Biochemist: How does a small protein grip a surface that mixes greasy side chains, charges and strand backbone, when every polar group it buries must give up water? The target is the hydrogenase maturation factor HypA, from a marine sediment metagenome.

Its sequence is: MHELPVTQEMFSLIMKYAEENNAKKINSVSLKIGSLSTIIPENVKFYFEILSKNTIAERAELIFEKEKSKAYCINCKEDFEIEDLDLVCKKCGKENVFIRPDIGFIIKSITID

The starting minibinder is: QRELEIPEGFASAETVNALRRQHGLPPDDPDAPLIIYDEENDYEIEFEPYPGGEDPAYYVRVRERRQ

A model of the two together, with the target as the first chain:
Amino acid sequence: MHELPVTQEMFSLIMKYAEENNAKKINSVSLKIGSLSTIIPENVKFYFEILSKNTIAERAELIFEKEKSKAYCINCKEDFEIEDLDLVCKKCGKENVFIRPDIGFIIKSITID
Amino acid sequence: QRELEIPEGFASAETVNALRRQHGLPPDDPDAPLIIYDEENDYEIEFEPYPGGEDPAYYVRVRERRQ
């Protein structure tokens, strides 16, 4: 169950940044999830509620922005959206494609008091 | 209230290995960082391994390449 380790690291990171900036409360956490990520937002929310209890992050809103990962087909010279790592261009059927650098799970920002 | 940017994240070994393959690098070097350039957004993306187990296997940092 890999959401717990990810959520633990996320929690530690936001607490570090908040404390270094003298935050009294964390109100929200803005997160970005790419389509190649297997992370389920509901599981992250569940673990975050447990980890954040009795801390300045308690009841912080987790805002997830889902993003379509992309690949580039060299033959068609255009991008297309992908959902997995079985990379075949849907237009021409060739495998000569590049994954655009995409991030499976990233913290964009937090709002603090 | 104020907003504090944290351009960091996490990636699985599967994702990083797919990126290594696309850039002609060998897969499954869990102790080696991967640094790639995101030409669309003019950012440098660094994937740094950490000892927290196989999943998640990398910290992700996004840095501007130019000012």
């Amino acid at each position: 169950m890999h959401e717990l380790p990810v959520t633990q690291e996320m929690f530690s990171l936001i607490m570090k940044y908040a404390e270094e900036n003298n935050a009294k409360k964390i109100n929200s956490v803005s997160l970005k999830i790419g389509s190649l990520s297997t992370i389920i937002p509901e599981n992250v929310k569940f673990y975050f509620e447990i980890l954040s209890k009795n801390t300045i992050a308690e009841r912080a809103e987790l805002i997830f922005e889902k993003e379509k990962s992309k690949a580039y087909c060299i033959n068609c010279k255009e991008d297309f959206e992908i959902e997995d790592l079985d990379l075949v261009c849907k237009k021409c059927g060739k495998e000569n494609v590049f994954i655009r650098p995409d991030i499976g799970f990233i913290i964009k920002s937090i709002t603090i008091d | 209230q104020r907003e504090l940017e944290i351009p960091e994240g996490f990636a699985s070994a599967e994702t990083v290995n797919a990126l290594r393959r696309q850039h002609g690098l060998p897969p499954d070097d869990p102790d080696a960082p991967l640094i790639i350039y995101d030409e669309e957004n003019d950012y440098e993306i660094e994937f740094e391994p950490y000892p927290g187990g196989e999943d998640p296997a990398y910290y992700v940092r996004v840095r501007e390449r130019r000012q």

Structural biologist: It has to match the shape and replace the lost hydrogen bonds. All structures and changes in binding discussed here are predictions, not measurements.

Biochemist: What happens with the binder mutations Phe10Leu, Tyr37Phe and Glu40Arg?

Structural biologist: The starting binder has no reliable placement on HypA, so these two strand positions and the loop glutamate have no assignable partners. Computed binding goes down. The variant is also unplaced, leaving the cause unclear.

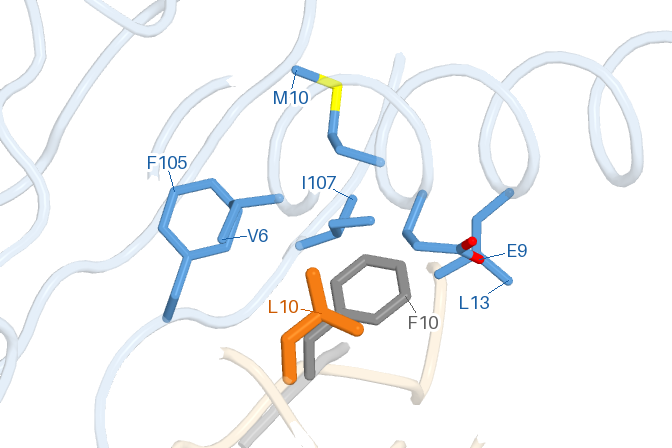
Phe10Leu near target Glu9, Met10 and Phe105, with the old side chain gray, the new one orange and target residues blue. Dashes in these pictures mark polar contacts in a single prediction; the text follows the consensus of the predictions, so the two can differ.

Biochemist: And Ile6Val, Gln22Lys and Asp38Arg?

Structural biologist: They sit in a loop, the first helix and a strand, respectively, with partners unknown. The model makes this design less likely to bind than the start. Added positive charge and a smaller hydrophobe cannot be separated as causes.

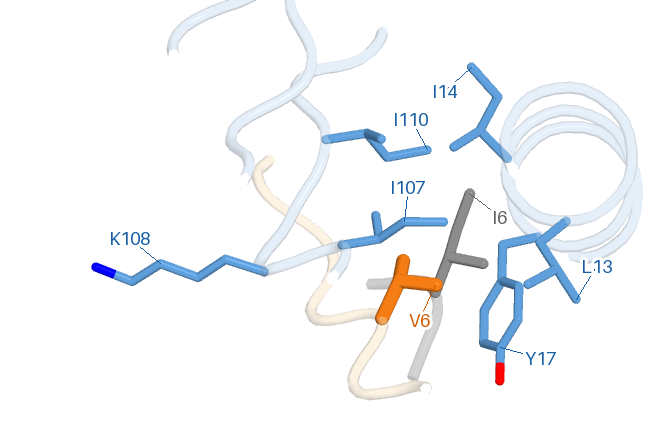
Ile6Val with target Leu13, Tyr17, Ile107 and Ile110.

Biochemist: What about Leu19Asp alone?

Structural biologist: This helical leucine has no established contact. Predicted binding falls. Aspartate generally suits helices poorly, which may contribute, but no dependable complex shows why.

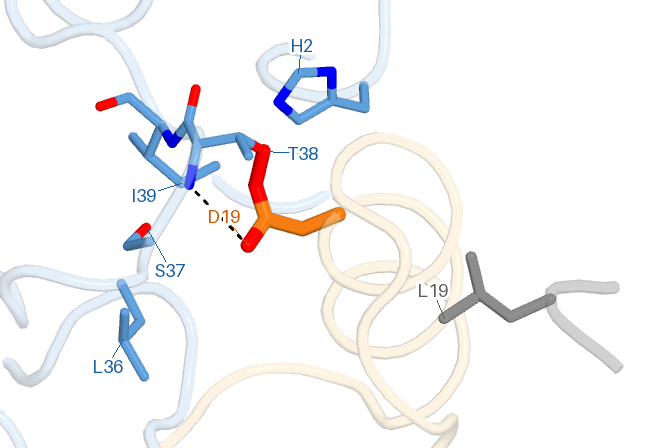
Leu19Asp near target His2, Leu36 and Thr38, with the old binder overlaid on the new pose.

Biochemist: Glu14Arg with Ile36Phe?

Structural biologist: One is helical, the other on the third strand, both without known partners. Computed binding stays about level and the placement remains uncertain, so the start is kept.

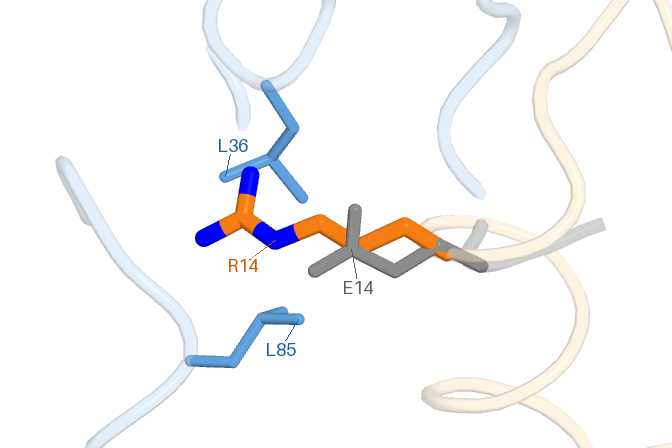
Glu14Arg with target Leu36 and Leu85.

Biochemist: How do Gln1Val, Glu8Leu and Gly9Val fare?

Structural biologist: They alter the binder's tip and second strand, whose contacts are undefined. Binding becomes less likely, by the model. These extra hydrophobic groups bring no settled interface.

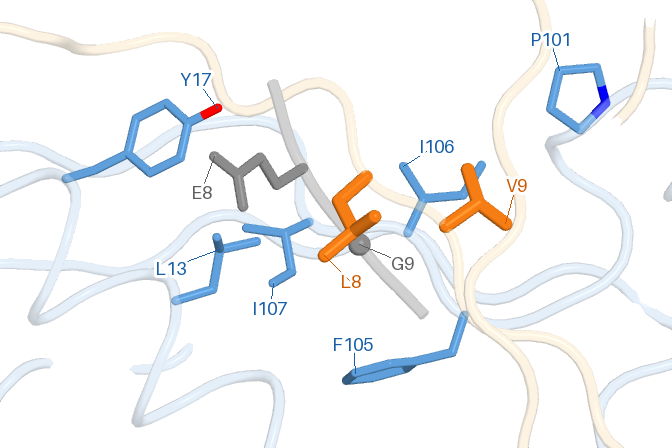
Glu8Leu and Gly9Val near target Leu13, Tyr17, Phe105 and Ile107.

Biochemist: And Ala18Asn?

Structural biologist: That alanine lies in the first helix, again with no assignable partner. Predicted binding is essentially unchanged, and the start remains the running best.

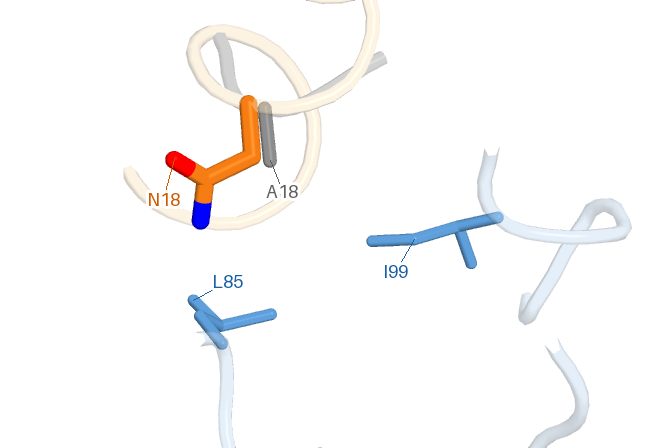
Ala18Asn with target Leu85 and Ile99.

Biochemist: What does Gly52Leu do?

Structural biologist: It replaces a loop glycine with no defined contacts. Computed binding goes up sharply, making this the running best. The binder now has a credible placement, with its Leu52 against target Met1 and Glu9. Leucine plausibly covers the methionine and the glutamate's hydrocarbon stem, and may also stiffen the loop.

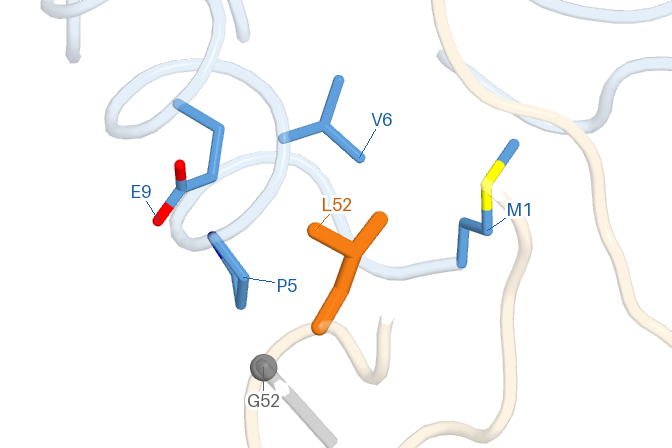
Gly52Leu with target Met1, Pro5, Val6 and Glu9.

Biochemist: With that carried forward, what about Leu4Ile?

Structural biologist: Binder Leu4, on the first strand, rests against target Asn21, Ile110 and Ile112, and shares a backbone hydrogen bond with Ile110. The design is about as likely to bind, by the model, and is not kept. Isoleucine makes the same contacts, suggesting that either shape fits.

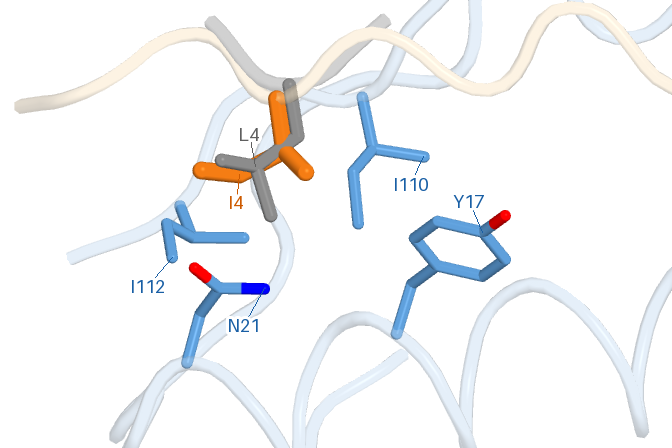
Leu4Ile among target Tyr17, Asn21, Ile110 and Ile112.

Biochemist: And Leu4Val, Phe47Leu and Tyr50Asn?

Structural biologist: Binder Leu4 has those same partners, Phe47 has no persistent one, and loop residue Tyr50 touches and hydrogen-bonds to target Glu9. Computed binding drops. Valine preserves the strand contacts, but binder Asn50 and Leu52 are disengaged, and Ile36 leaves target Pro101. New contacts, from binder Phe10 to target Met10 and Phe105 and from binder Asp55 to target Met1, apparently cannot compensate. Losing the tyrosine is a plausible cause, though not an isolated one.

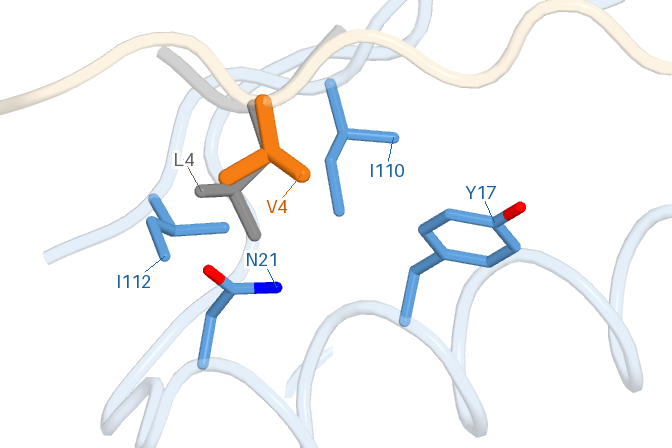
Leu4Val among target Tyr17, Asn21, Ile110 and Ile112.

Biochemist: What of Leu4Thr, Glu8Trp and Phe10Ile?

Structural biologist: Besides that leucine, these change the second strand. Binder Glu8 lies against target Leu13 and Tyr17, hydrogen-bonding to the tyrosine and pairing backbones with Ile107. Binder Phe10 touches target Glu9 and pairs backbones with Phe105. Predicted binding falls steeply, and no reliable placement survives. Disturbing both strands probably undermines their pairing with HypA.

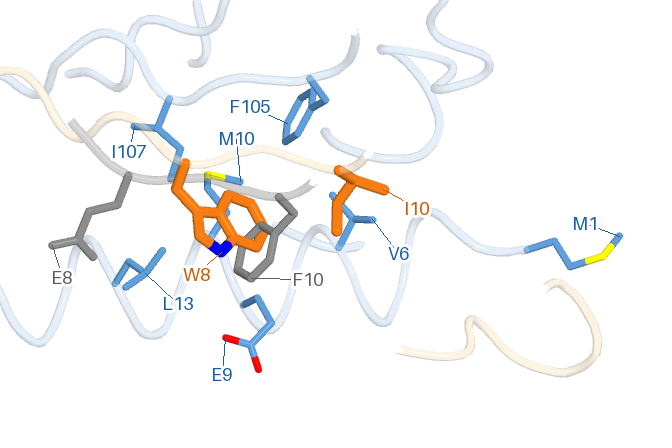
Glu8Trp and Phe10Ile near target Glu9, Leu13, Phe105 and Ile107.

Biochemist: Glu64Pro?

Structural biologist: This loop glutamate has no lasting contact with HypA. Computed binding hardly moves, and the running best stands. Proline gains no partner, while binder Ile36 loses target Pro101, apparently at little cost.

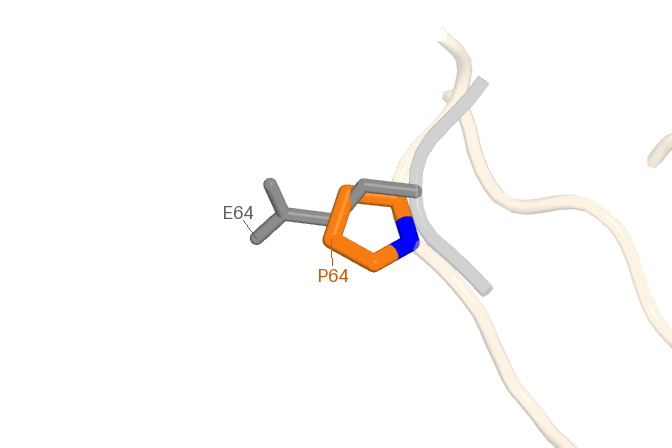
Glu64Pro, with no target residue near enough to draw.

Biochemist: How about Ile6Glu, Ile36Phe and Val60Ile?

Structural biologist: Binder Ile6 nestles among target Leu13, Ile14, Tyr17, Ile107 and Ile110, with a backbone bond to Lys108. Binder Ile36 meets target Pro101, and binder Val60 meets target Ile106. The model finds this design far less likely to bind and cannot place it reliably. Burying a carboxylate in that oily pocket seems the likeliest problem, although the two larger side chains could contribute.

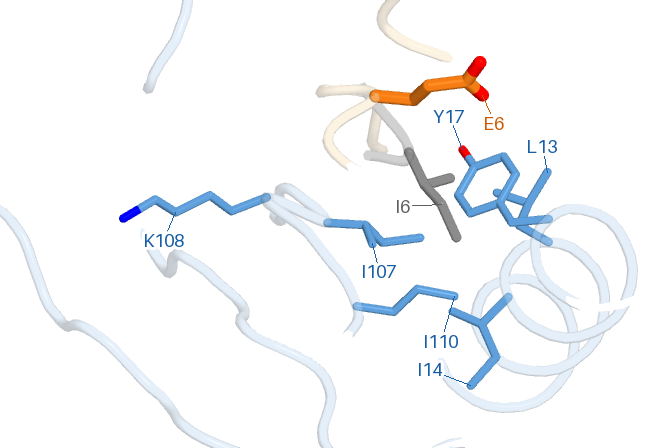
Ile6Glu among target Leu13, Ile14, Tyr17, Ile107 and Ile110.

Biochemist: And Phe10Asn by itself?

Structural biologist: The phenylalanine contacts target Glu9 and bonds to the backbone of target Phe105. Computed binding goes down a long way, and the complex becomes uncertain. Asparagine could offer the same backbone bond, so the side chain seems to matter, perhaps through its nonpolar bulk or its preference for strands.

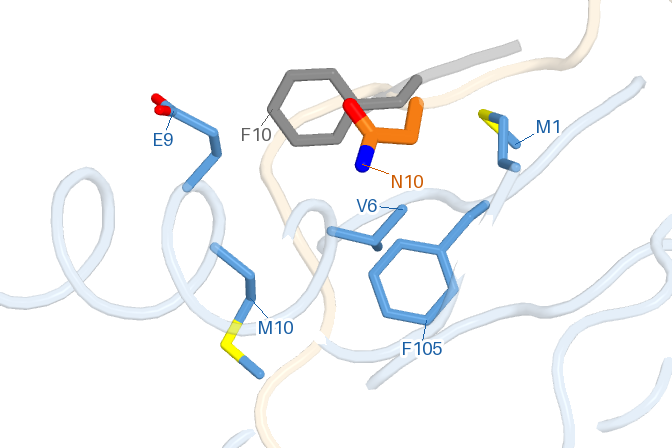
Phe10Asn near target Met1, Glu9 and Phe105, with the variant overlaid on the earlier design's pose.

Biochemist: What follows from Leu4Ile, Pro7Leu and Glu48Thr?

Structural biologist: Binder Leu4 sits against target Asn21, Ile110 and Ile112; binder Pro7 only grazes target Ile107 and Lys108; binder Glu48 has no regular partner. Predicted binding rises greatly, and all three mutations enter the running best. Binder Leu7 now forms backbone hydrogen bonds with target Ile107 and Lys108. On the binder, Ile4 keeps the old contacts, Thr48 adds none, and Ile6 loses target Ile14. Proline lacks an amide hydrogen, so replacing it plausibly completes the strand pairing, but no design tests that alone.

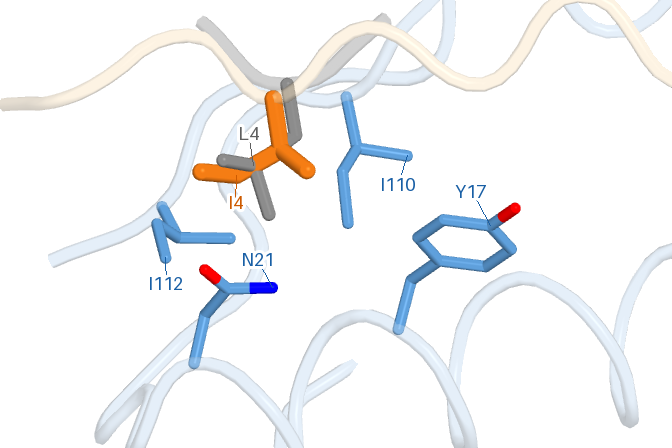
Leu4Ile beside target Tyr17, Asn21, Ile110 and Ile112.

Biochemist: And Ile36Val with Tyr43Glu?

Structural biologist: Binder Ile36 touches target Pro101, while binder Tyr43, on the fourth strand, has no stable contact. Computed binding goes up, and both are carried forward. Valine still meets the proline, and glutamate finds no partner. The binder's helix gains contacts: Thr15 with target Leu36, Leu19 with target Pro101, and Gln22 through a hydrogen bond to the backbone of target Val97. A smaller side chain may let the helix settle closer, though either mutation could be responsible.

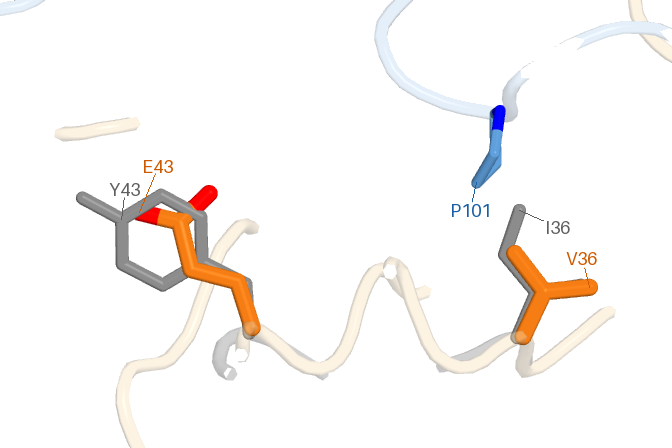
Ile36Val and Tyr43Glu with target Pro101.

Biochemist: What about Leu19Met and Leu52Glu?

Structural biologist: The first leucine leans on target Pro101, the second on target Met1 and Glu9. This design is less likely to bind, by the model. Methionine retains its contact, but binder Glu52 disengages, perhaps repelled by target Glu9. Among other shifts, binder Phe10 trades target Met1 for Met10 and Phe105, and binder Thr15 loses target Leu36. The glutamate is the stronger suspect, without being isolated.

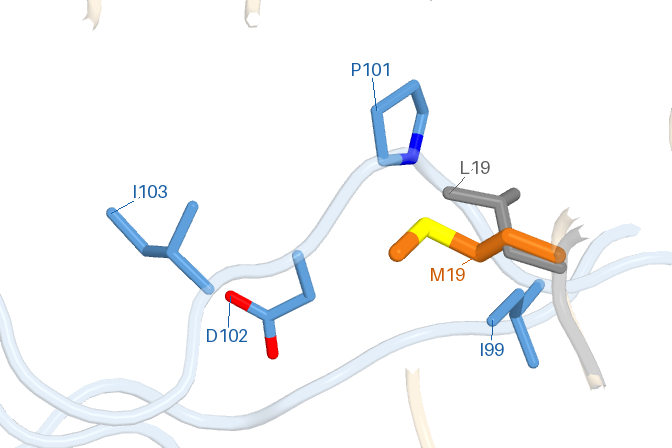
Leu19Met near target Ile99, Pro101, Asp102 and Ile103.

Biochemist: And Gly9Ala, Phe10Thr and Asp31Gly?

Structural biologist: Binder Gly9 brushes target Phe105, Ile106 and Ile107. Binder Phe10 contacts target Met1 and Glu9 and the Phe105 backbone, while the loop aspartate has no consistent partner. Computed binding plunges, leaving no trustworthy placement. Losing the ring would fit the Phe10Asn result, though alanine might also crowd the target strand.

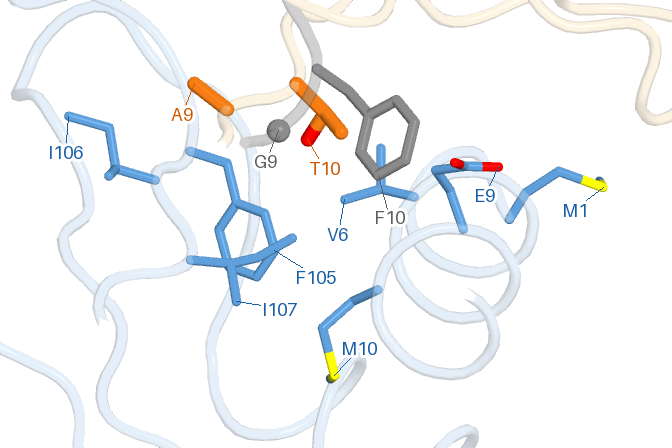
Phe10Thr and Gly9Ala near target Met1, Glu9, Phe105 and Ile106.

Biochemist: Which design is best overall?

Structural biologist: The one combining Leu4Ile, Pro7Leu, Ile36Val, Tyr43Glu, Glu48Thr and Gly52Leu. By the model, it is far more likely to bind than the start, and its interface is confidently predicted.

Its sequence is: QREIEILEGFASAETVNALRRQHGLPPDDPDAPLIVYDEENDEEIEFTPYPLGEDPAYYVRVRERRQ

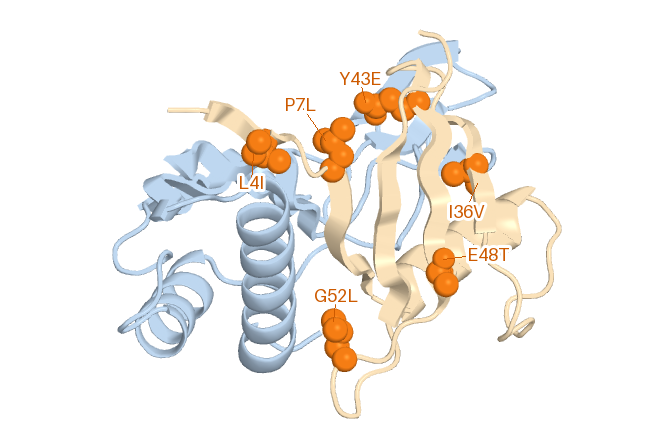
The whole final complex, with the target pale blue, the binder pale orange and side chains that differ from the start as orange spheres.

Biochemist: So what does this target want from a binder?

Structural biologist: The predictions favor backbone pairing along target Phe105 to Ile112, supported by nonpolar side chains. On the binder, that means leucine or isoleucine at 4, isoleucine in the pocket at 6, an available backbone amide at 7, and phenylalanine at 10, where every design with a replacement fares worse. Binder Glu8 adds a hydrogen bond to target Tyr17.

They also favor binder Leu52 over target Met1 and Glu9, the clearest single gain, with binder Tyr50 hydrogen-bonding alongside. Around target Pro101, the favored design uses modest hydrophobes at binder positions 19 and 36, with its Gln22 bonding to nearby target backbone. The predictions argue against small or polar replacements at binder position 10 and, less directly because those mutations come in groups, against carboxylates at 6 or 52, proline at 7, and losing the tyrosine at 50.